User: The target is an anti-sigma factor antagonist from Anaerococcus.

Target sequence: MFDKKIVNEDNLQTINLIGDLDVYSEDEFKTFINEEIDPNKNITIDLKDLDYIDSTGLGMFMNIYKMLNDNNKEIKIINAKDNIKKLFRITDLTDLFDME

Starting minibinder: MTKKEKDEAFFEIIKLIMKKALEKIEEFKKEKTEESFEPVELVAVLIVGMLGMMNNYKLANKVNKAIEKILAVPLNERAKAAEELEKVLKKVLN

Computed backbone of the complex, before any changes:
Amino acid sequence: MFDKKIVNEDNLQTINLIGDLDVYSEDEFKTFINEEIDPNKNITIDLKDLDYIDSTGLGMFMNIYKMLNDNNKEIKIINAKDNIKKLFRITDLTDLFDME
Amino acid sequence: MTKKEKDEAFFEIIKLIMKKALEKIEEFKKEKTEESFEPVELVAVLIVGMLGMMNNYKLANKVNKAIEKILAVPLNERAKAAEELEKVLKKVLN
């Protein structure tokens, strides 16, 4: 099961991702990225409620990273659980997302 | 930065991840366990997705076919099968 919540501020969007981010939630998350993300704001993604992510999910984070970086904006990840942090370390993505 | 410069920077990120994949393949060749293989698949599939984001479908297809060949054989044969993936990645990295 997958859900997301967003809080919009003047220069920051904070996004809470909930549940599982994988091939089954891919279409829903891609739609969310295209419709709700403002590439002219910095983004903080709060993963305190995310239980699972796979390569598809990591790829979608790279899509957000590229979108924001193309607009000179930054993305940051907070509160990731240990199993999820491990995947970012294995793929060498920790620094790109300013984790921890 | 221009779009061209941003695309080049993104491809440099892909190349760093390719180097990580080569490291994970080397670790898997030594350990030969399912646990040591999982990072190989994770990083390789990520590379395919990122190449697709760059519209580099020819290279993405080459990497994906190399992954499929690895997954088509039992674990004890995957170290040998991974040599094709290594070859594809090393050619990109020089």

Expert: All structures and binding outcomes here are computational estimates, and none has been measured.

User: Does I17→A make the binder a weaker or stronger partner?

Expert: Weaker, the predictions suggest. I17, in the binder's first helix, grazes target T91 and L93, while alanine makes no lasting contact. Even that light packing seems useful, so isoleucine stays.

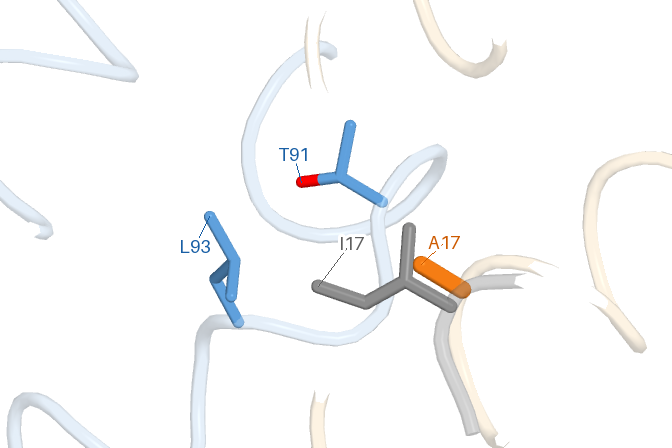
I17→A beside target T91 and L93, with the old side chain gray, the new one orange and target residues blue. Only one of the repeated predictions is pictured each time, with dashes for its possible hydrogen bonds; the text follows the consensus of the predictions, so the two can differ.

User: Does the L42→E candidate outperform the parent sequence?

Expert: No, it is predicted to do far worse. L42, in the second helix, nestles against target S55, L87, I90 and T91. Glutamate yields no reliable bound structure, perhaps because burying a charge in this largely nonpolar patch is costly.

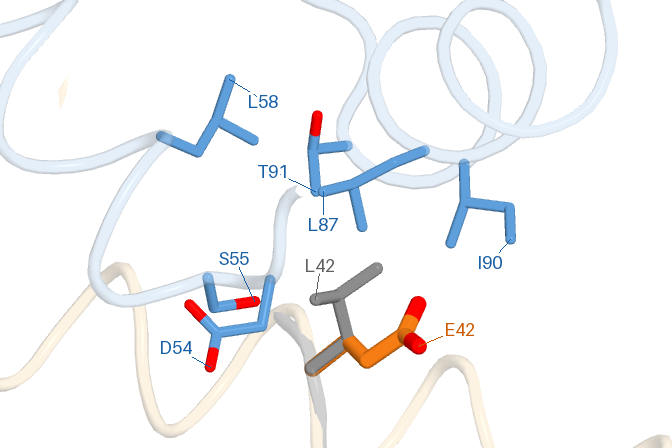
L42→E among target S55, L87, I90 and T91.

User: Should I prioritize L42→N?

Expert: No, predicted binding falls sharply, and again the binder cannot be placed with confidence. Asparagine is neutral but polar, which suggests that this site needs leucine's hydrophobic bulk.

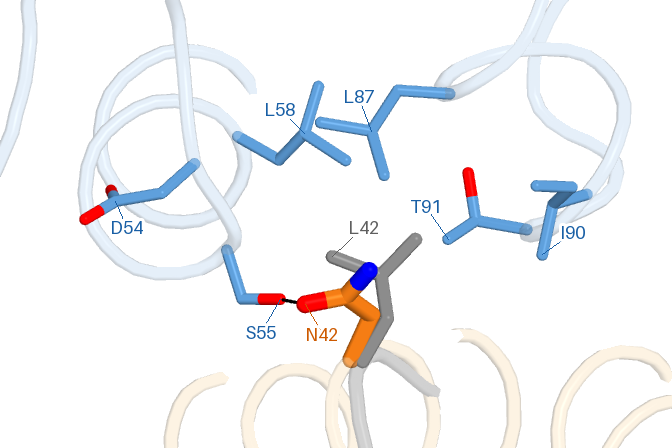
L42→N among target S55, L87, I90 and T91.

User: Would P39→E be worth keeping?

Expert: Yes, modelled binding improves greatly, and the change joins the parent sequence. Both residues rest against target I90 from the second helix, and binder K24 now reaches I90 too. The contacts explain little of so large a gain; removing proline may let the helix settle better.

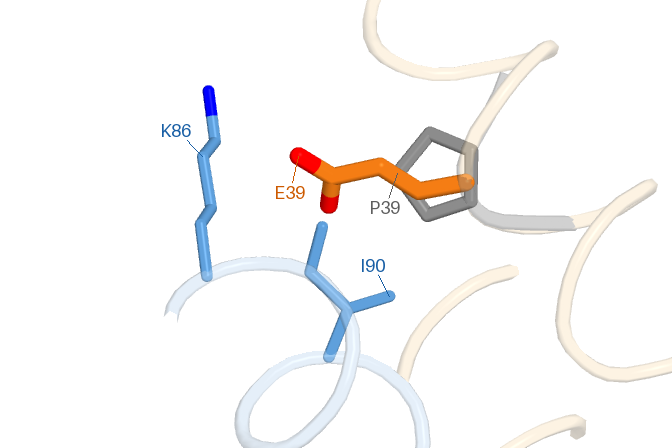
P39→E near target K86 and I90.

User: Is the M54→D candidate a weaker or stronger partner?

Expert: Weaker, by prediction. Binder M54, in the second helix, lies against target K66. Aspartate holds no steady contact despite its opposite charge, so nonpolar packing along the lysine's carbon chain probably serves better here.

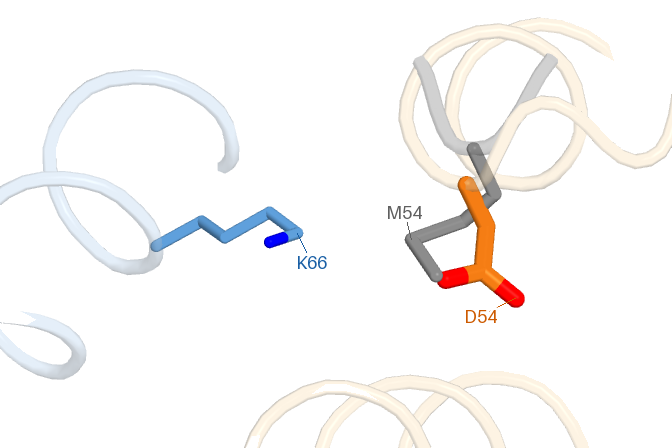
M54→D beside target K66.

User: Is it correct to say that I17→R outperforms the parent sequence?

Expert: Yes, it does in the predictions, and it is carried forward. Where isoleucine only brushes the target, arginine hydrogen-bonds to the backbone of target T91 and D92, packs against D92 and L93, and forms a salt bridge with D92. Its length and positive tip appear well suited to this acidic loop.

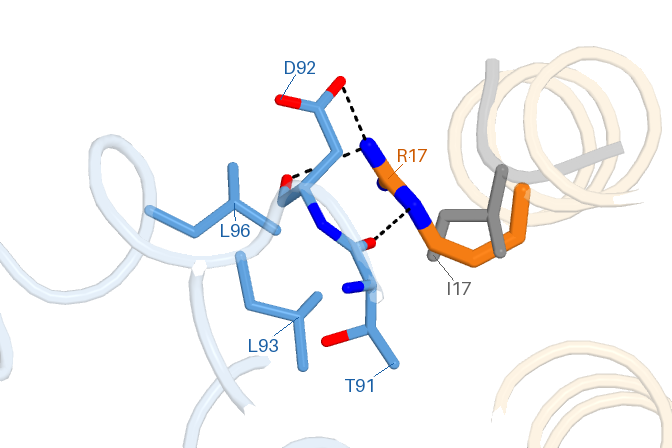
I17→R near target T91, D92 and L93.

User: Should I prioritize a candidate combining K6→R, F10→E and M53→V?

Expert: No, expected binding drops steeply. In the first helix, R6 trades a backbone hydrogen bond to target D70 for a salt bridge. Binder E10 pairs with target K66, but loses phenylalanine's packing against M62 and sits near the like-charged D70. In the second helix, V53 also loses target M62. The salt bridges from binder D7 and R17 disappear as well. Uncovering M62 may hurt, but no single change can take the blame.

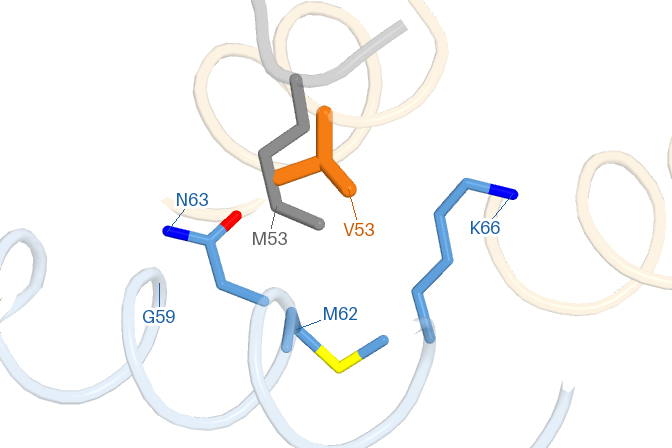
M53→V near target M62, N63 and K66.

User: If R17→G were adopted, would it be worth keeping?

Expert: No, computed binding declines greatly. Glycine has no side chain to reach target T91, D92 or L93, so arginine's hydrogen bonds, packing and salt bridge all vanish. It may also loosen the first helix.

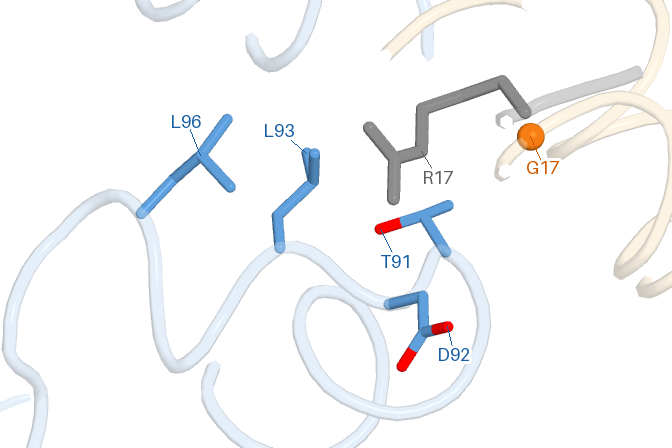
R17→G near target T91, D92 and L93.

User: Does M53→I give a weaker or stronger partner?

Expert: Apparently neither, going by the predictions, so the parent sequence keeps methionine. Isoleucine covers the same target residues, M62, N63 and K66, and seems an adequate hydrophobic substitute.

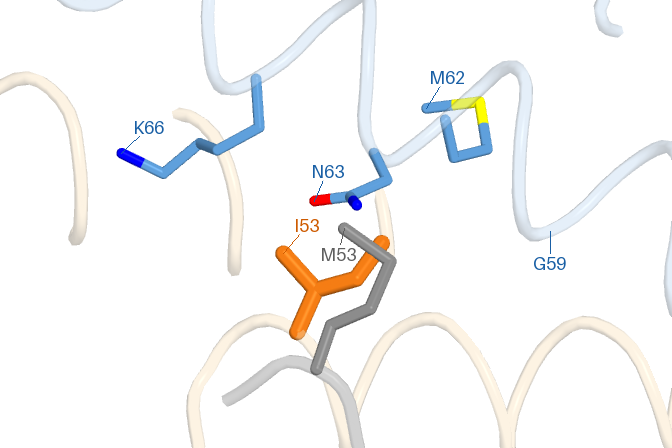
M53→I near target M62, N63 and K66.

User: Does M54→I outperform the parent sequence?

Expert: No, predicted performance is on par, and the change is set aside. Isoleucine only skims target K66, where methionine packs more fully. Given the loss with aspartate, nonpolar character may matter more here than close contact.

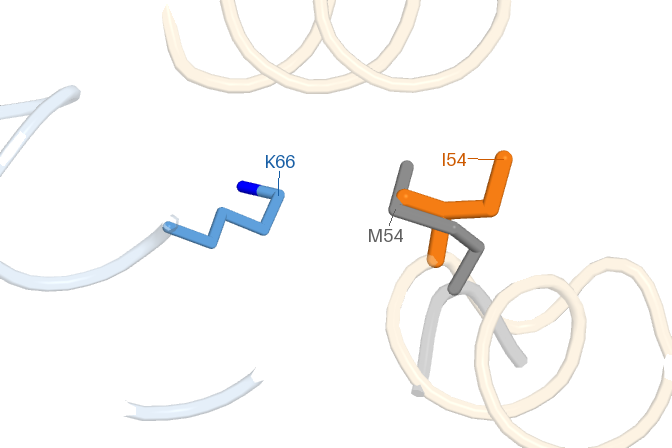
M54→I beside target K66.

User: Should M50→F be high on my list to make?

Expert: No, modelled binding falls a long way. Either residue meets target M62 from the second helix, but with phenylalanine, binder R17 loses its salt bridge to target D92 and its packing against L93. Binder L42 also loses its backbone hydrogen bond to target S55. The rigid ring may shift the binder where flexible methionine fits.

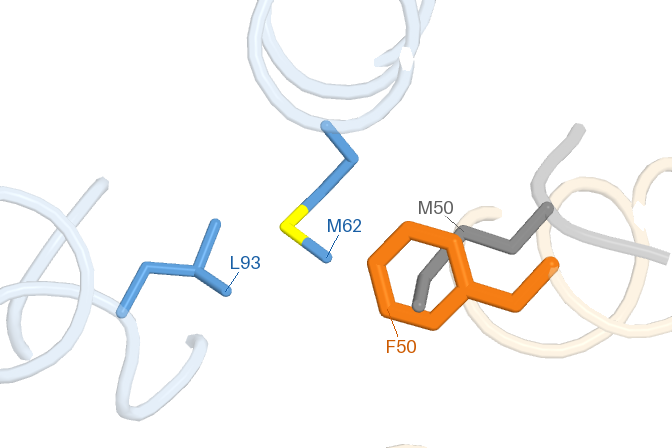
M50→F near target M62 and L93.

User: Is M53→A a change worth keeping?

Expert: No, predicted binding declines. Alanine retains target N63 but gives up M62 and K66, and binder R17 loses its salt bridge. Since isoleucine is tolerated, the position seems to need enough bulk to span all three target residues.

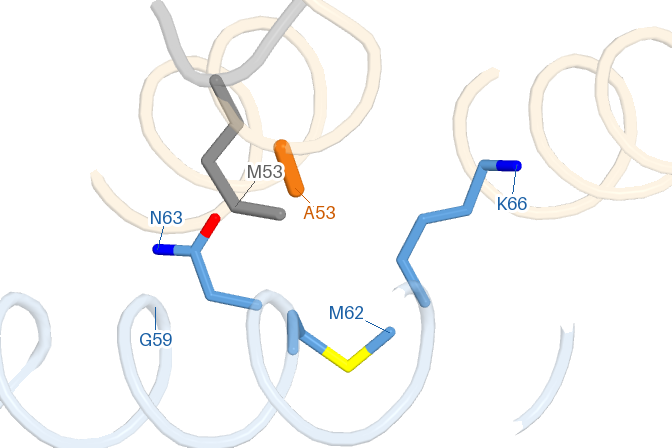
M53→A near target M62, N63 and K66.

User: Is the binder weaker or stronger with K6→Y?

Expert: Weaker, as modelled. Tyrosine still lies against target D70 and adds a hydrogen bond to target N72, but lysine's bond to the D70 backbone is gone. Losing a positive charge beside that aspartate may also count.

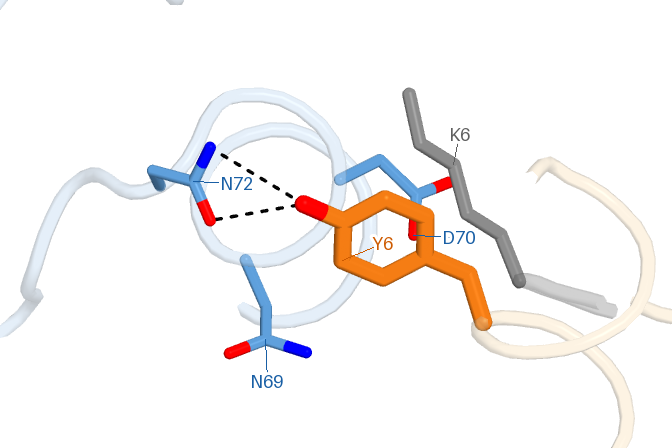
K6→Y near target N69, D70 and N72.

User: Is it fair to say that R17→H beats the parent sequence?

Expert: No, it is predicted to underperform by a wide margin. Histidine keeps the hydrogen bond to target T91 and the packing against L93, but none of arginine's contacts with D92. It is shorter and mostly uncharged, which likely explains the gap.

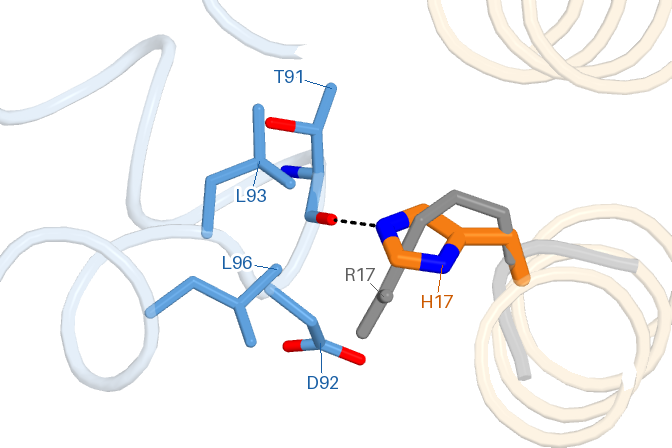
R17→H near target T91, D92 and L93.

User: Should I give F10→L priority?

Expert: No, computed binding falls sharply. Binder F10 spans target M62 and K66, whereas leucine reaches only K66, and binder D7 and R17 lose their salt bridges. Hydrophobicity alone seems insufficient without the ring's breadth.

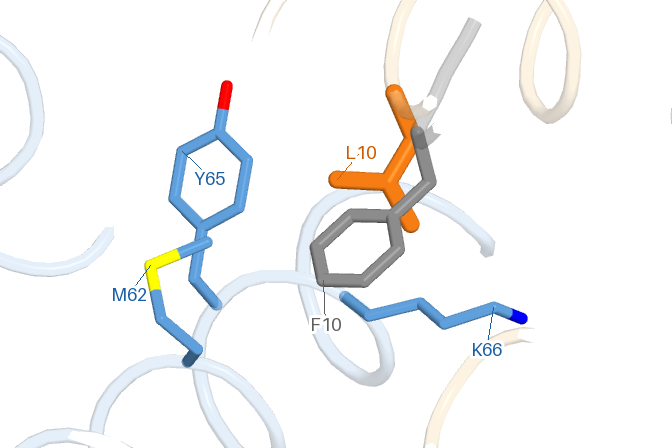
F10→L near target M62, Y65 and K66.

User: Would V45→K, M53→I and M54→I be worth keeping together?

Expert: Yes, predicted binding improves, and all three second-helix changes enter the parent sequence. K45 touches target S55 more lightly than valine does, while the isoleucines preserve the methionines' contacts. Binder L46 gains target L93, and binder L42 loses its hydrogen bond to S55. Each isoleucine is neutral alone, so the gain could come from K45 or from the combination; the contacts do not settle it.

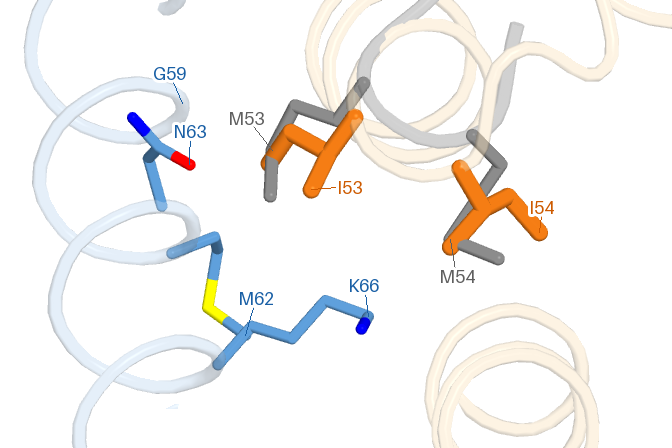
M53→I and M54→I near target M62, N63 and K66.

User: Is the R17→K candidate a weaker or stronger partner?

Expert: Neither, the predictions suggest, so arginine stays. Lysine keeps the hydrogen bonds to the backbone of target T91 and D92. It lacks arginine's salt bridge to D92, but binder K20 supplies one, which may compensate.

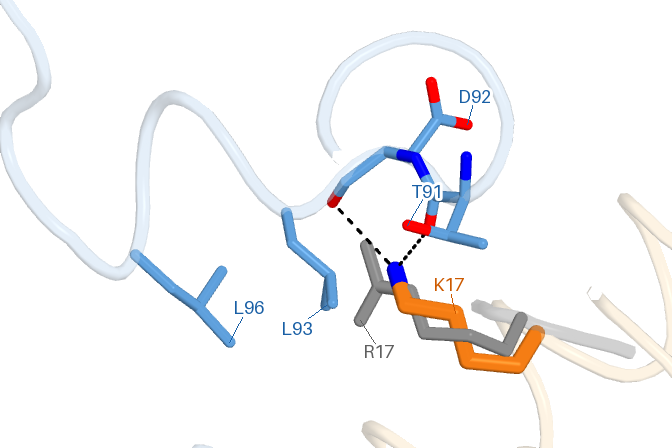
R17→K near target T91, D92 and L93.

User: Does E39→K outperform the parent sequence?

Expert: No, expected binding is about level, and glutamate remains. Both side chains lean on target I90. That opposite charges do equally well supports the idea that the earlier gain comes from removing proline.

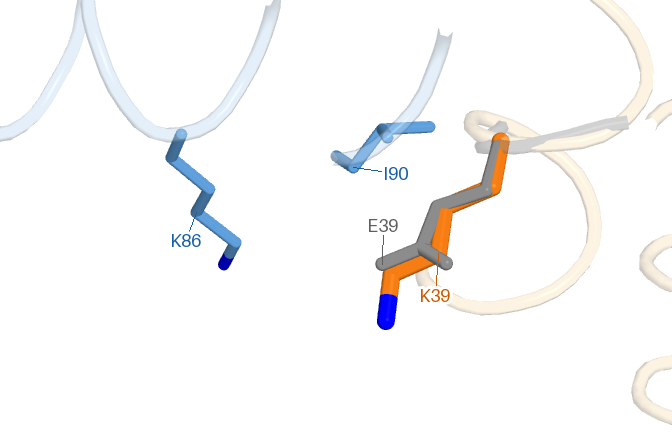
E39→K near target K86 and I90.

User: Should I prioritize V43→S?

Expert: There is no particular reason to, as modelled binding hardly moves, and valine stays. From the second helix it packs against target I90 and T91, which serine only grazes. That packing appears dispensable.

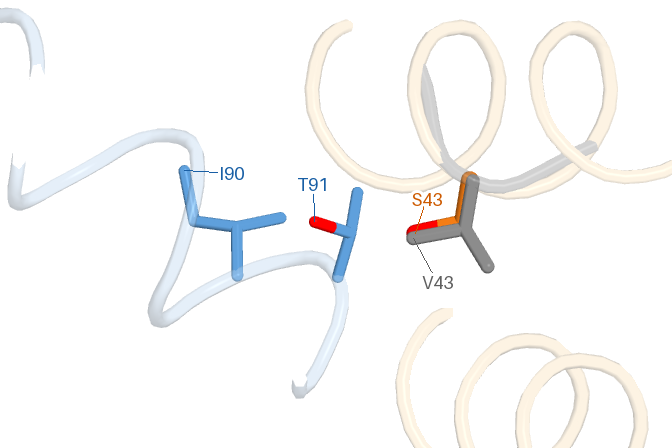
V43→S beside target I90 and T91.

User: Which candidate is best overall?

Expert: The one carrying I17→R, P39→E, V45→K, M53→I and M54→I. It is predicted to bind far better than the start, with a confidently modelled interface.

Its sequence: MTKKEKDEAFFEIIKLRMKKALEKIEEFKKEKTEESFEEVELVAKLIVGMLGIINNYKLANKVNKAIEKILAVPLNERAKAAEELEKVLKKVLN

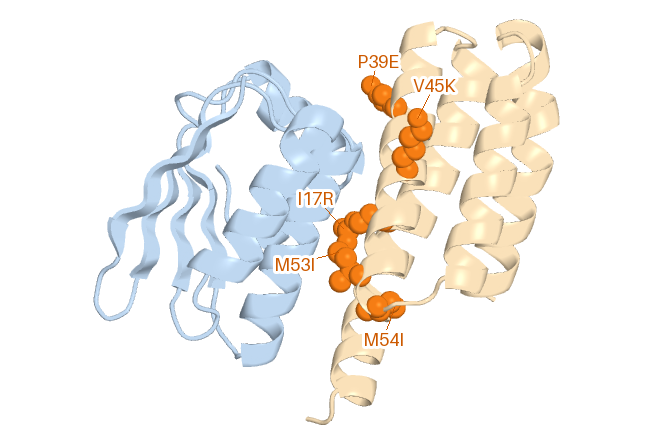
The final complex, with the target pale blue, the binder pale orange and side chains that differ from the start as orange spheres.

User: What does this target want from a binder?

Expert: The predictions favor two hydrophobic patches and a polar anchor. Binder L42 sits among target S55, L58, L87, I90 and T91, with binder L46 alongside. Target M62 is best covered by aromatic F10, flexible M50 and a sizable nonpolar residue at binder position 53, while a nonpolar residue at 54 lies against target K66. The anchor is a long, positive arginine or lysine at binder position 17, reaching the backbone of target T91 and D92.

They also favor binder K6 beside target D70, and glutamate or lysine over proline at binder position 39, while 43 tolerates serine. They argue against polar residues at 42, short side chains at 17 or 53, aspartate at 54, phenylalanine at 50 and losing the ring at 10.